Side-chain recognition between a minibinder and a Pseudomonas Wbl-type protein

A lone phenylalanine, carried on a loop beside a patch of leucines, marked the binding site on the 4Fe-4S Wbl-type domain-containing protein from Pseudomonas. A 91-residue minibinder was varied against this site, and each design was compared with the best so far, called the reference. All structures, gains, losses and ties were computed estimates rather than measurements.

Target sequence: MSVTYLPLEAWNKHWKLDGLRVRCRLCGSAQCFTDAVAFSHALGCKARSLKAQYPGRELTSILHQKIQSGLS

Starting binder: NKLKLLKKKMKKSFLILFRPIAYYALVKPGRKPGVSELRIIMRILRRLERKIDKQAKAVVKGEISENEAEDEIINYAIRLIKEAHAEMANN

Here is the predicted structure of the unmutated complex.
């Protein structure tokens, strides 16, 4: 990797794309990355947040932003 | 077989991830894609599939880690989409 993209690096600290699923690196809970529902952590996961989390949408947004920034 | 399983997993991840990303980057909002746009998107996905095969082989051989392969696949897909966008702008 010759160039680091910080938003993608931050995403990868917390999440892992694993086939069709996105997985929390802390609790191991996974769901399809195309699901529209909020991510559901295992009970007691320290990464669980009061705010709804959408890691699949977040990954797609990060990649869209990287593509768009290079088009100008 | 380890290679076959890794190829399948990576294709499920990256082809499904990048098809809509390519679509949104290359097709005007609110419009159906034309035949030429669809052909360009399919060309990108075919090239990405070949890159995935190559990276999966390198992982199984121990030449790179799975994380390194994934980073290369992502960067390659982004480059293909940017190149296709520039090509379309010149036509």
């Amino acid at each position: 990797m010759s160039v680091t993209y910080l938003p993608l690096e931050a995403w990868n600290k917390h999440w892992k794309l694993d086939g069709l699923r996105v997985r929390c690196r802390l609790c191991g809970s996974a769901q399809c990355f195309t699901d529209a529902v909020a991510f559901s952590h295992a009970l007691g996961c320290k990464a669980r947040s009061l705010k709804a989390q959408y890691p699949g949408r977040e990954l797609t947004s990060i990649l869209h932003q990287k593509i768009q920034s290079g088009l100008s | 077989n380890k290679l076959k399983l890794l190829k399948k997993k990576m294709k499920k991840s990256f082809l499904i991830l990048f098809r809509p990303i390519a679509y949104y980057a290359l097709v005007k909002p609110g419009r159906k894609p034309g035949v030429s746009e669809l052909r360009i998107i399919m060309r990108i996905l075919r090239r990405l599939e070949r890159k995935i095969d190559k990276q999966a082989k390198a992982v199984v051989k121990g030449e790179i880690s799975e994380n390194e392969a994934e980073d290369e696949i992502i960067n390659y897909a982004i480059r293909l989409i940017k190149e296709a966008h520039a090509e379309m702008a010149n036509n």

In the starting model, that phenylalanine, target Phe33, met Ile16 and Leu17 of the binder's first helix, while binder Leu17, Phe18 and Ile21 gathered around target Leu63. The binder's third helix lay along target Lys66, Ile67 and Leu71.

The first design carried Asn67→Asp in the third helix, where the asparagine had only grazed target Lys16. The model estimated that the mutation greatly boosted binding, and this design became the reference. The aspartate formed salt bridges with target Lys16 and Arg25, suggesting that a negative charge, added with little change of shape, suited this basic patch. Elsewhere, binder Phe14 gained contact with target Leu17, and binder Ile74 eased away from target Leu8.

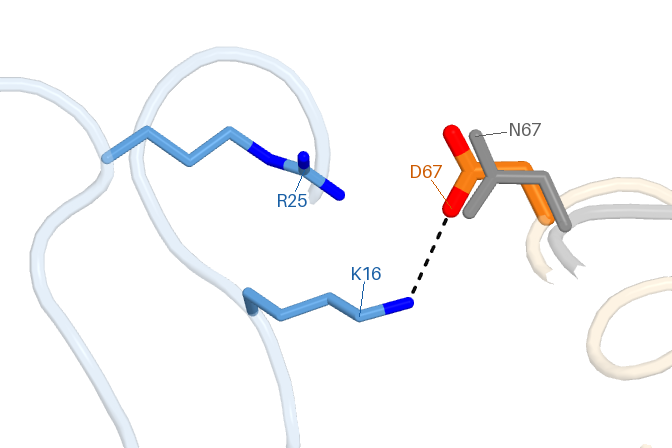
Asn67→Asp beside target Lys16 and Arg25, with the old side chain in gray, the new one in orange and target residues in blue. Here and below, any dashes link polar atoms that lie close in one sampled model; the text goes by what most predictions agree on, which may be fewer bonds.

Next came Ser13→Arg in the first helix. The serine had rested against target Leu17 and Gly19 and hydrogen-bonded to the Gly19 backbone. The mutation was predicted to hurt binding severely. No reliable bound arrangement emerged, probably because arginine was too large for so close an approach to the target's main chain.

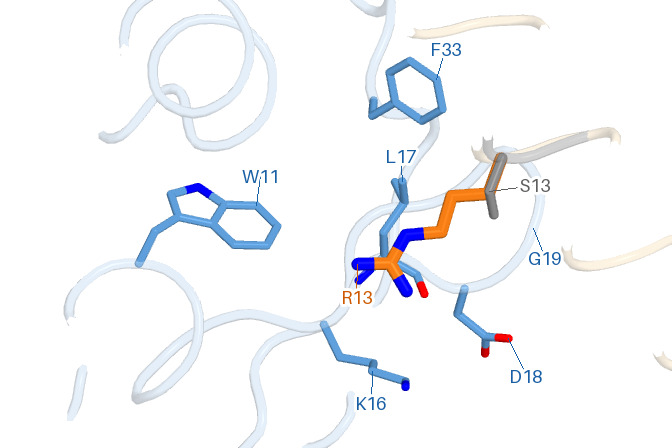
Ser13→Arg laid onto the earlier pose, near target Leu17, Asp18, Gly19 and Phe33.

Leu48→Thr altered a second-helix residue that had no lasting contact with the target. The computed verdict was a probable impairment, and a large one. The binder could no longer be placed with confidence. Interface contacts did not explain this, although a smaller, polar, β-branched residue may have unsettled the binder's own fold.

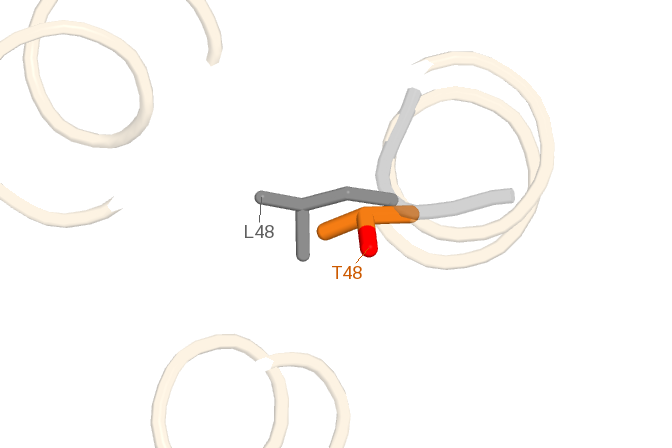
Leu48→Thr laid onto the earlier pose, with no target residue close enough to draw.

Lys82→Thr replaced a third-helix lysine that lay against target Ile67. Predicted binding strength seemed far lower than for the reference. The model found no convincing complex. Lysine's long hydrocarbon stem can cover a nonpolar neighbor, and threonine presumably lacked the reach and suited the helix less well.

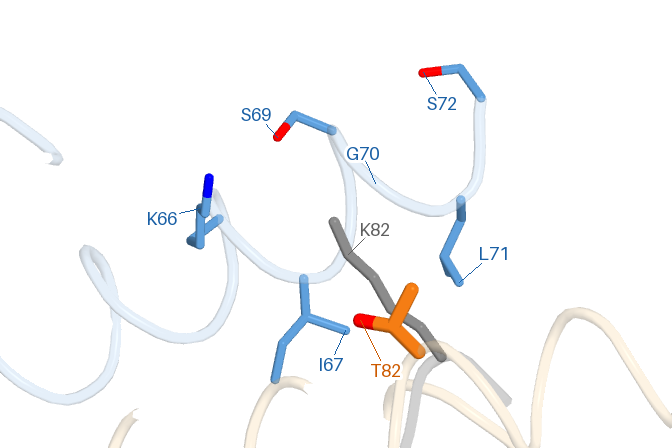
Lys82→Thr with target Lys66, Ile67, Gly70 and Leu71.

Ile21→Val trimmed a first-helix side chain that touched target Leu63 and His64. Applied to this binder, it was predicted to be about neutral for binding, and the reference stood. Valine kept both contacts, so isoleucine's extra carbon appeared dispensable.

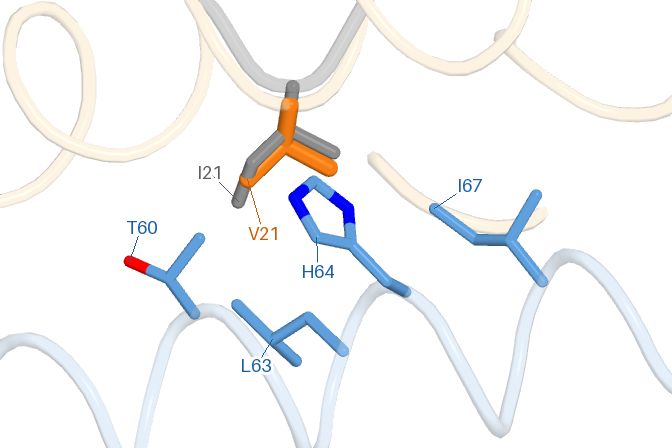
Ile21→Val among target Thr60, Leu63, His64 and Ile67.

Ser13→Val returned to the serine that sat against target Leu17 and bonded to the backbone of target Gly19. The model estimated that binding was sharply diminished, and it offered no trustworthy pose. Since valine fared as arginine had, the position seemed to need serine's small size, its hydroxyl, or both.

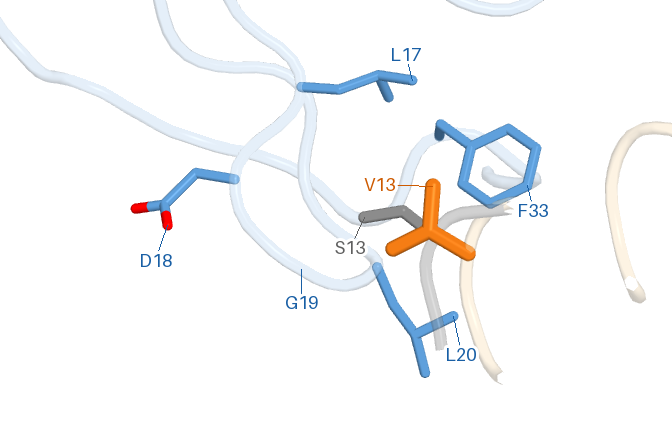
Ser13→Val with target Leu17, Asp18, Gly19, Leu20 and Phe33.

Another design combined Lys12→His + Asp67→Lys. Binder Lys12 had touched target Gly19, and binder Asp67 had paired with target Lys16 and Arg25. Together the mutations were expected to hurt binding badly, and the bound geometry became uncertain. A lysine facing two basic residues plausibly turned attraction into repulsion, but the histidine's share could not be separated.

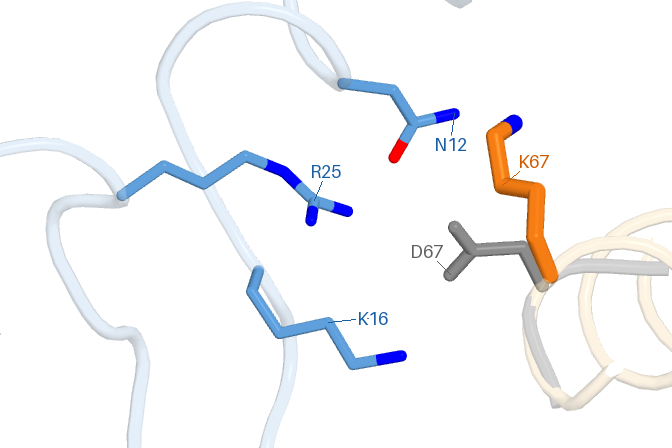
Asp67→Lys laid onto the earlier pose, near target Asn12, Lys16 and Arg25.

Lys12→Asp + Glu70→Gln changed the lysine beside target Gly19 and a third-helix glutamate that formed a salt bridge with target Lys16. The prediction was a probable improvement, and both mutations entered the reference. Binder Asp12 lay against target Gly19 and Leu20, while binder Gln70 only brushed target Leu17. Binder Asp67 lost its bridge to target Lys16 but kept the one to Arg25, and binder Ser13 and Ile16 lost their packing against target Gly19 and Leu20, respectively. These contacts did not readily explain the gain, and neither mutation could be credited alone.

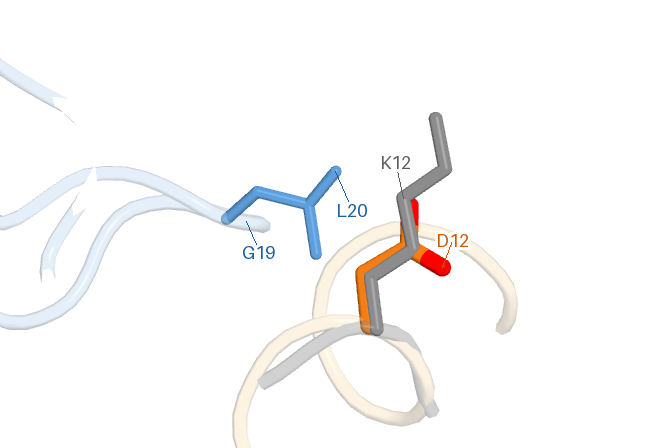
Lys12→Asp beside target Gly19 and Leu20.

Ile21→Tyr put an aromatic ring where isoleucine now met target Thr60, Leu63 and His64. Modelled binding strength seemed far below that of the reference. No dependable complex was obtained, most likely because the ring could not fit against the target helix.

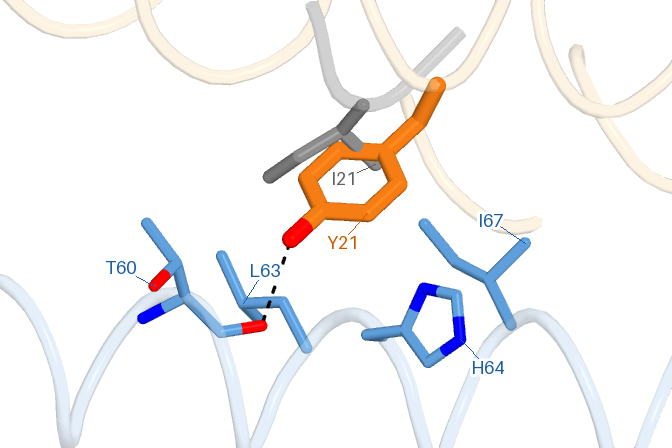
Ile21→Tyr among target Thr60, Leu63, His64 and Ile67.

Ile21→Thr placed a small polar residue against the same three target residues. The mutation was predicted to be detrimental to binding, though less so than tyrosine. Threonine retained only the contact with target His64. Because the similarly shaped valine had been tolerated in an earlier reference, polarity seemed a likelier cause than size.

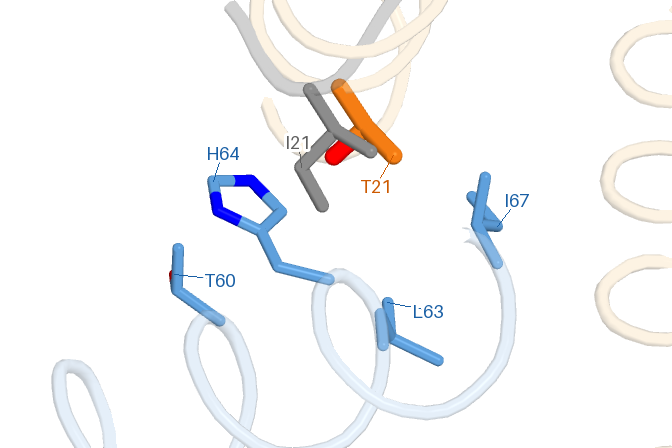
Ile21→Thr facing target Thr60, Leu63, His64 and Ile67.

Ile78→Val shortened a third-helix residue that leaned on target Lys66 and Ile67. The model estimated that binding was essentially unchanged, and isoleucine was retained. Valine reached both partners, which suggested that a smaller branched hydrocarbon sufficed here too.

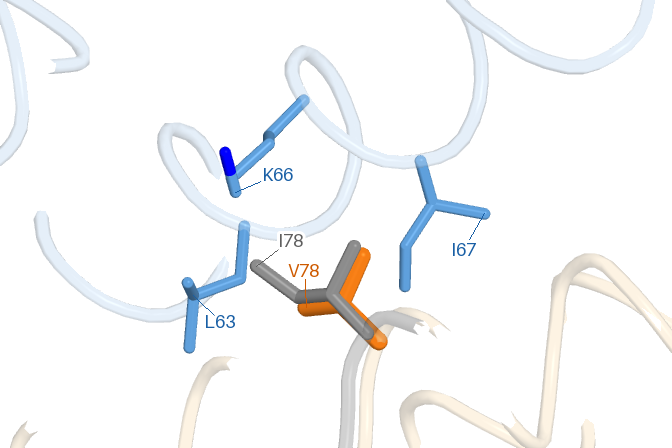
Ile78→Val with target Leu63, Lys66 and Ile67.

Pro29→Ala concerned a binder loop residue with no persistent target contact. It was predicted to make little difference to binding and was not carried forward. Alanine likewise stayed clear of the target, and the loop apparently did not depend on proline's rigidity.

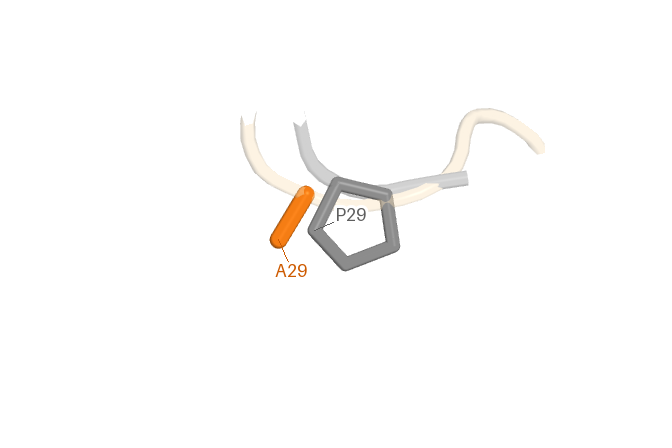
Pro29→Ala, with no target residue near enough to draw.

Ile21→Thr + Ile78→Met changed two isoleucines, the first against target Thr60, Leu63 and His64, the second against target Lys66 and Ile67. The calculation pointed to a probable impairment. Methionine kept its predecessor's partners, but threonine only skimmed target Leu63, His64 and Ile67. Binder Ile81 and Lys82 came away from target Ile67, and Lys82 also from target Gly70. New contacts joined binder Ile16 to target Thr34 and binder Ala25 to target Ile67, and binder Gln70 hydrogen-bonded to target Asn12. Threonine had been unfavorable alone and may have accounted for the decline.

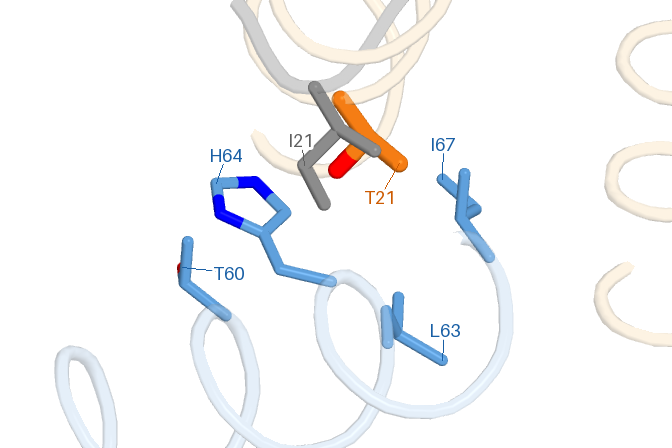
Ile21→Thr in the double mutant, with target Thr60, Leu63, His64 and Ile67.

Asp67→Tyr replaced the aspartate paired with target Arg25. Computed binding strength seemed much lower than for the reference. The tyrosine settled against target Asn12, and binder Ile16 regained target Leu20, while binder Ile21 lost target His64 and binder Lys82 lost target Ile67. Aromatic packing was apparently a poor substitute for the charge pair.

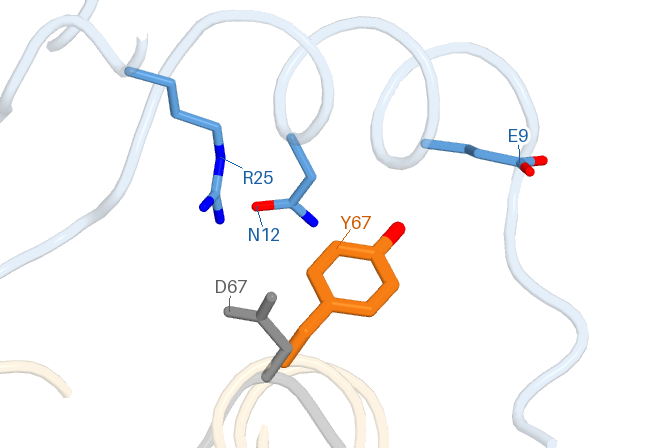
Asp67→Tyr near target Glu9, Asn12 and Arg25.

Ile74→Trp + His85→Tyr enlarged two third-helix residues. The isoleucine had lightly touched target Leu8 and Leu63, and the histidine had rested on target Leu71. In this binder, the pair was predicted to be highly detrimental to binding, and no well-defined complex resulted. Crowding by either ring was a plausible cause.

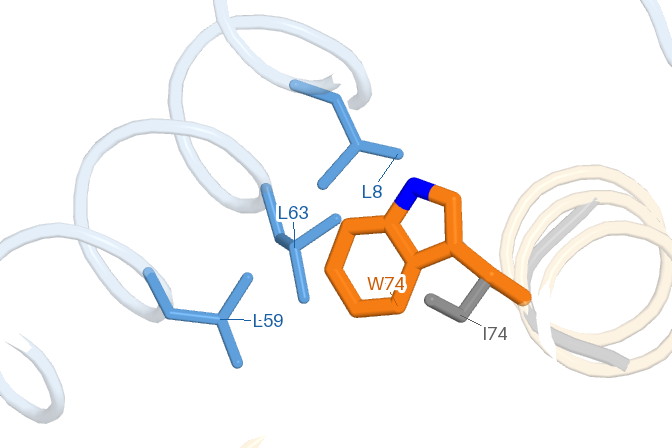
Ile74→Trp laid onto the earlier pose, near target Leu8, Leu59 and Leu63.

Lys9→Gln changed a first-helix lysine that lay along target Asp18 and formed a salt bridge with it. The model estimated that binding was greatly diminished. Glutamine made only glancing contact with target Asp18 and Gly19, implying that a neutral amide could not stand in for the longer, positive side chain.

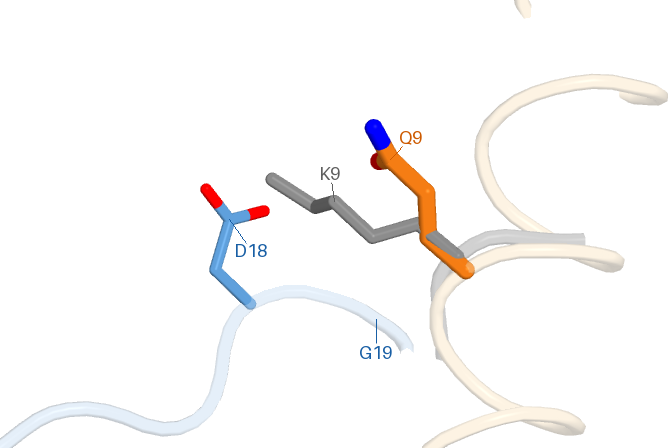
Lys9→Gln beside target Asp18 and Gly19.

Then came Asp67→Asn + Ile74→Glu. The aspartate had bridged to target Arg25, and the isoleucine had just reached target Leu8 and Leu63. The combination was predicted to hurt binding greatly, leaving no credible pose. It undid the earlier favorable mutation and set a charge near two leucines, and either change could have contributed.

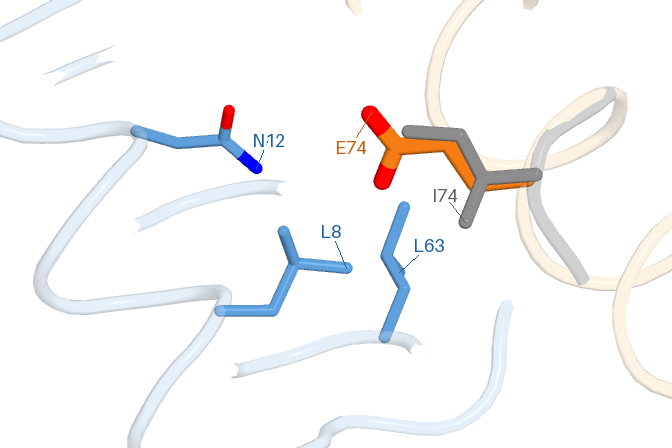
Ile74→Glu laid onto the earlier pose, near target Leu8, Asn12 and Leu63.

His85→Lys exchanged the histidine that rested on target Leu71. The computed verdict was a probable improvement, and this design became the reference. The new lysine only brushed target Ile67 and Gln68, but binder Lys82 gave up its contact with target Gly70 and gained a hydrogen bond to the backbone of target Leu71. The benefit may therefore have been indirect, with removal of the ring letting a neighbor settle more favorably.

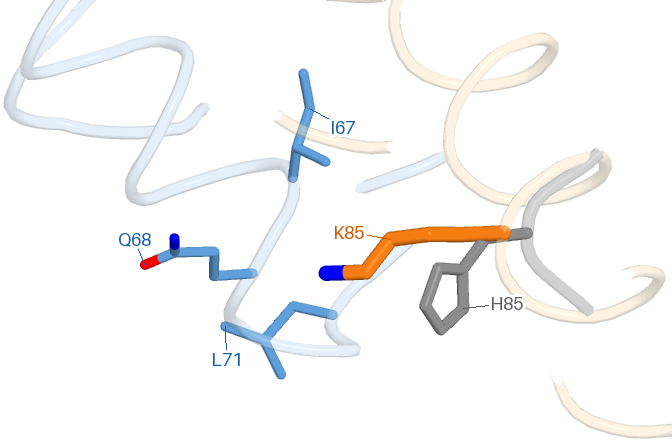
His85→Lys with target Ile67, Gln68 and Leu71.

Leu17→Met + Gln70→Trp altered the binder leucine nestled among target Phe33, Leu59 and Leu63, and the glutamine that grazed target Leu17. Predicted binding strength seemed far lower than for the reference, and the binder found no secure placement. Methionine may have fitted the nonpolar patch less snugly, or tryptophan may have crowded the interface.

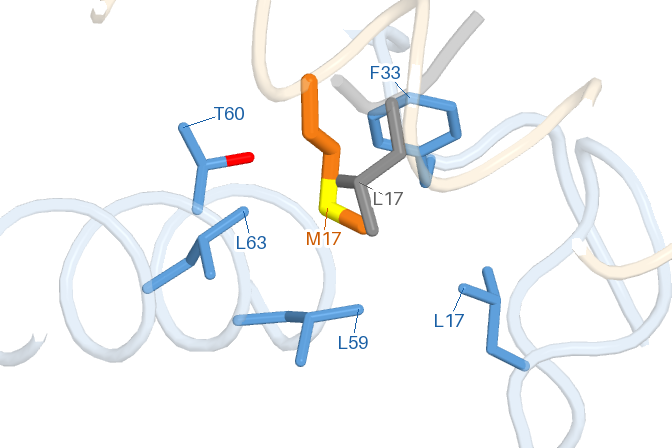
Leu17→Met with target Leu17, Phe33, Leu59, Thr60 and Leu63.

The best design overall carried Lys12→Asp + Asn67→Asp + Glu70→Gln + His85→Lys. It was predicted to bind far better than the starting binder, and its interface was modelled with confidence.

Final binder: NKLKLLKKKMKDSFLILFRPIAYYALVKPGRKPGVSELRIIMRILRRLERKIDKQAKAVVKGEISEDEAQDEIINYAIRLIKEAKAEMANN

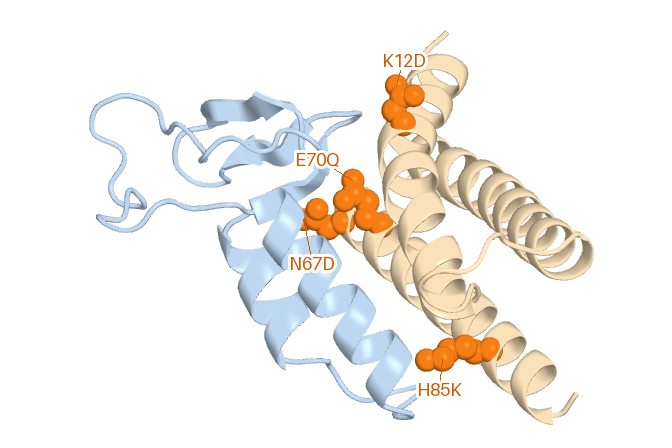
The whole final complex, with the target in pale blue, the binder in pale orange and side chains that differ from the start as orange spheres.

The predictions favored a nonpolar center flanked by complementary charges. In that center, binder Ile16, Leu17, Phe18 and Ile21 covered the target surface around Phe33, Leu59 and Leu63, while binder Ile78 and Ile81 covered target Ile67. Binder positions 21 and 78 accepted isoleucine or valine. Around the center, the model preferred a lysine at binder position 9 for target Asp18, an aspartate at 67 for target Arg25, a serine at 13 for the backbone of target Gly19, and a long lysine at 82 that lay on target Ile67 and reached the backbone of target Lys66 and Leu71. It also favored binder Lys85 and, as a pair, binder Asp12 and Gln70.

The predictions argued against enlarging binder Ser13, placing a bulky or polar residue at position 21, shortening Lys82 to threonine, or removing the charge at position 9 or 67. Tryptophan or glutamate at binder position 74, methionine at 17 and tryptophan at 70 remained suspect, having appeared only in unfavorable pairs. Away from the interface, the model favored keeping binder Leu48, probably to support the fold that presented these side chains to the target.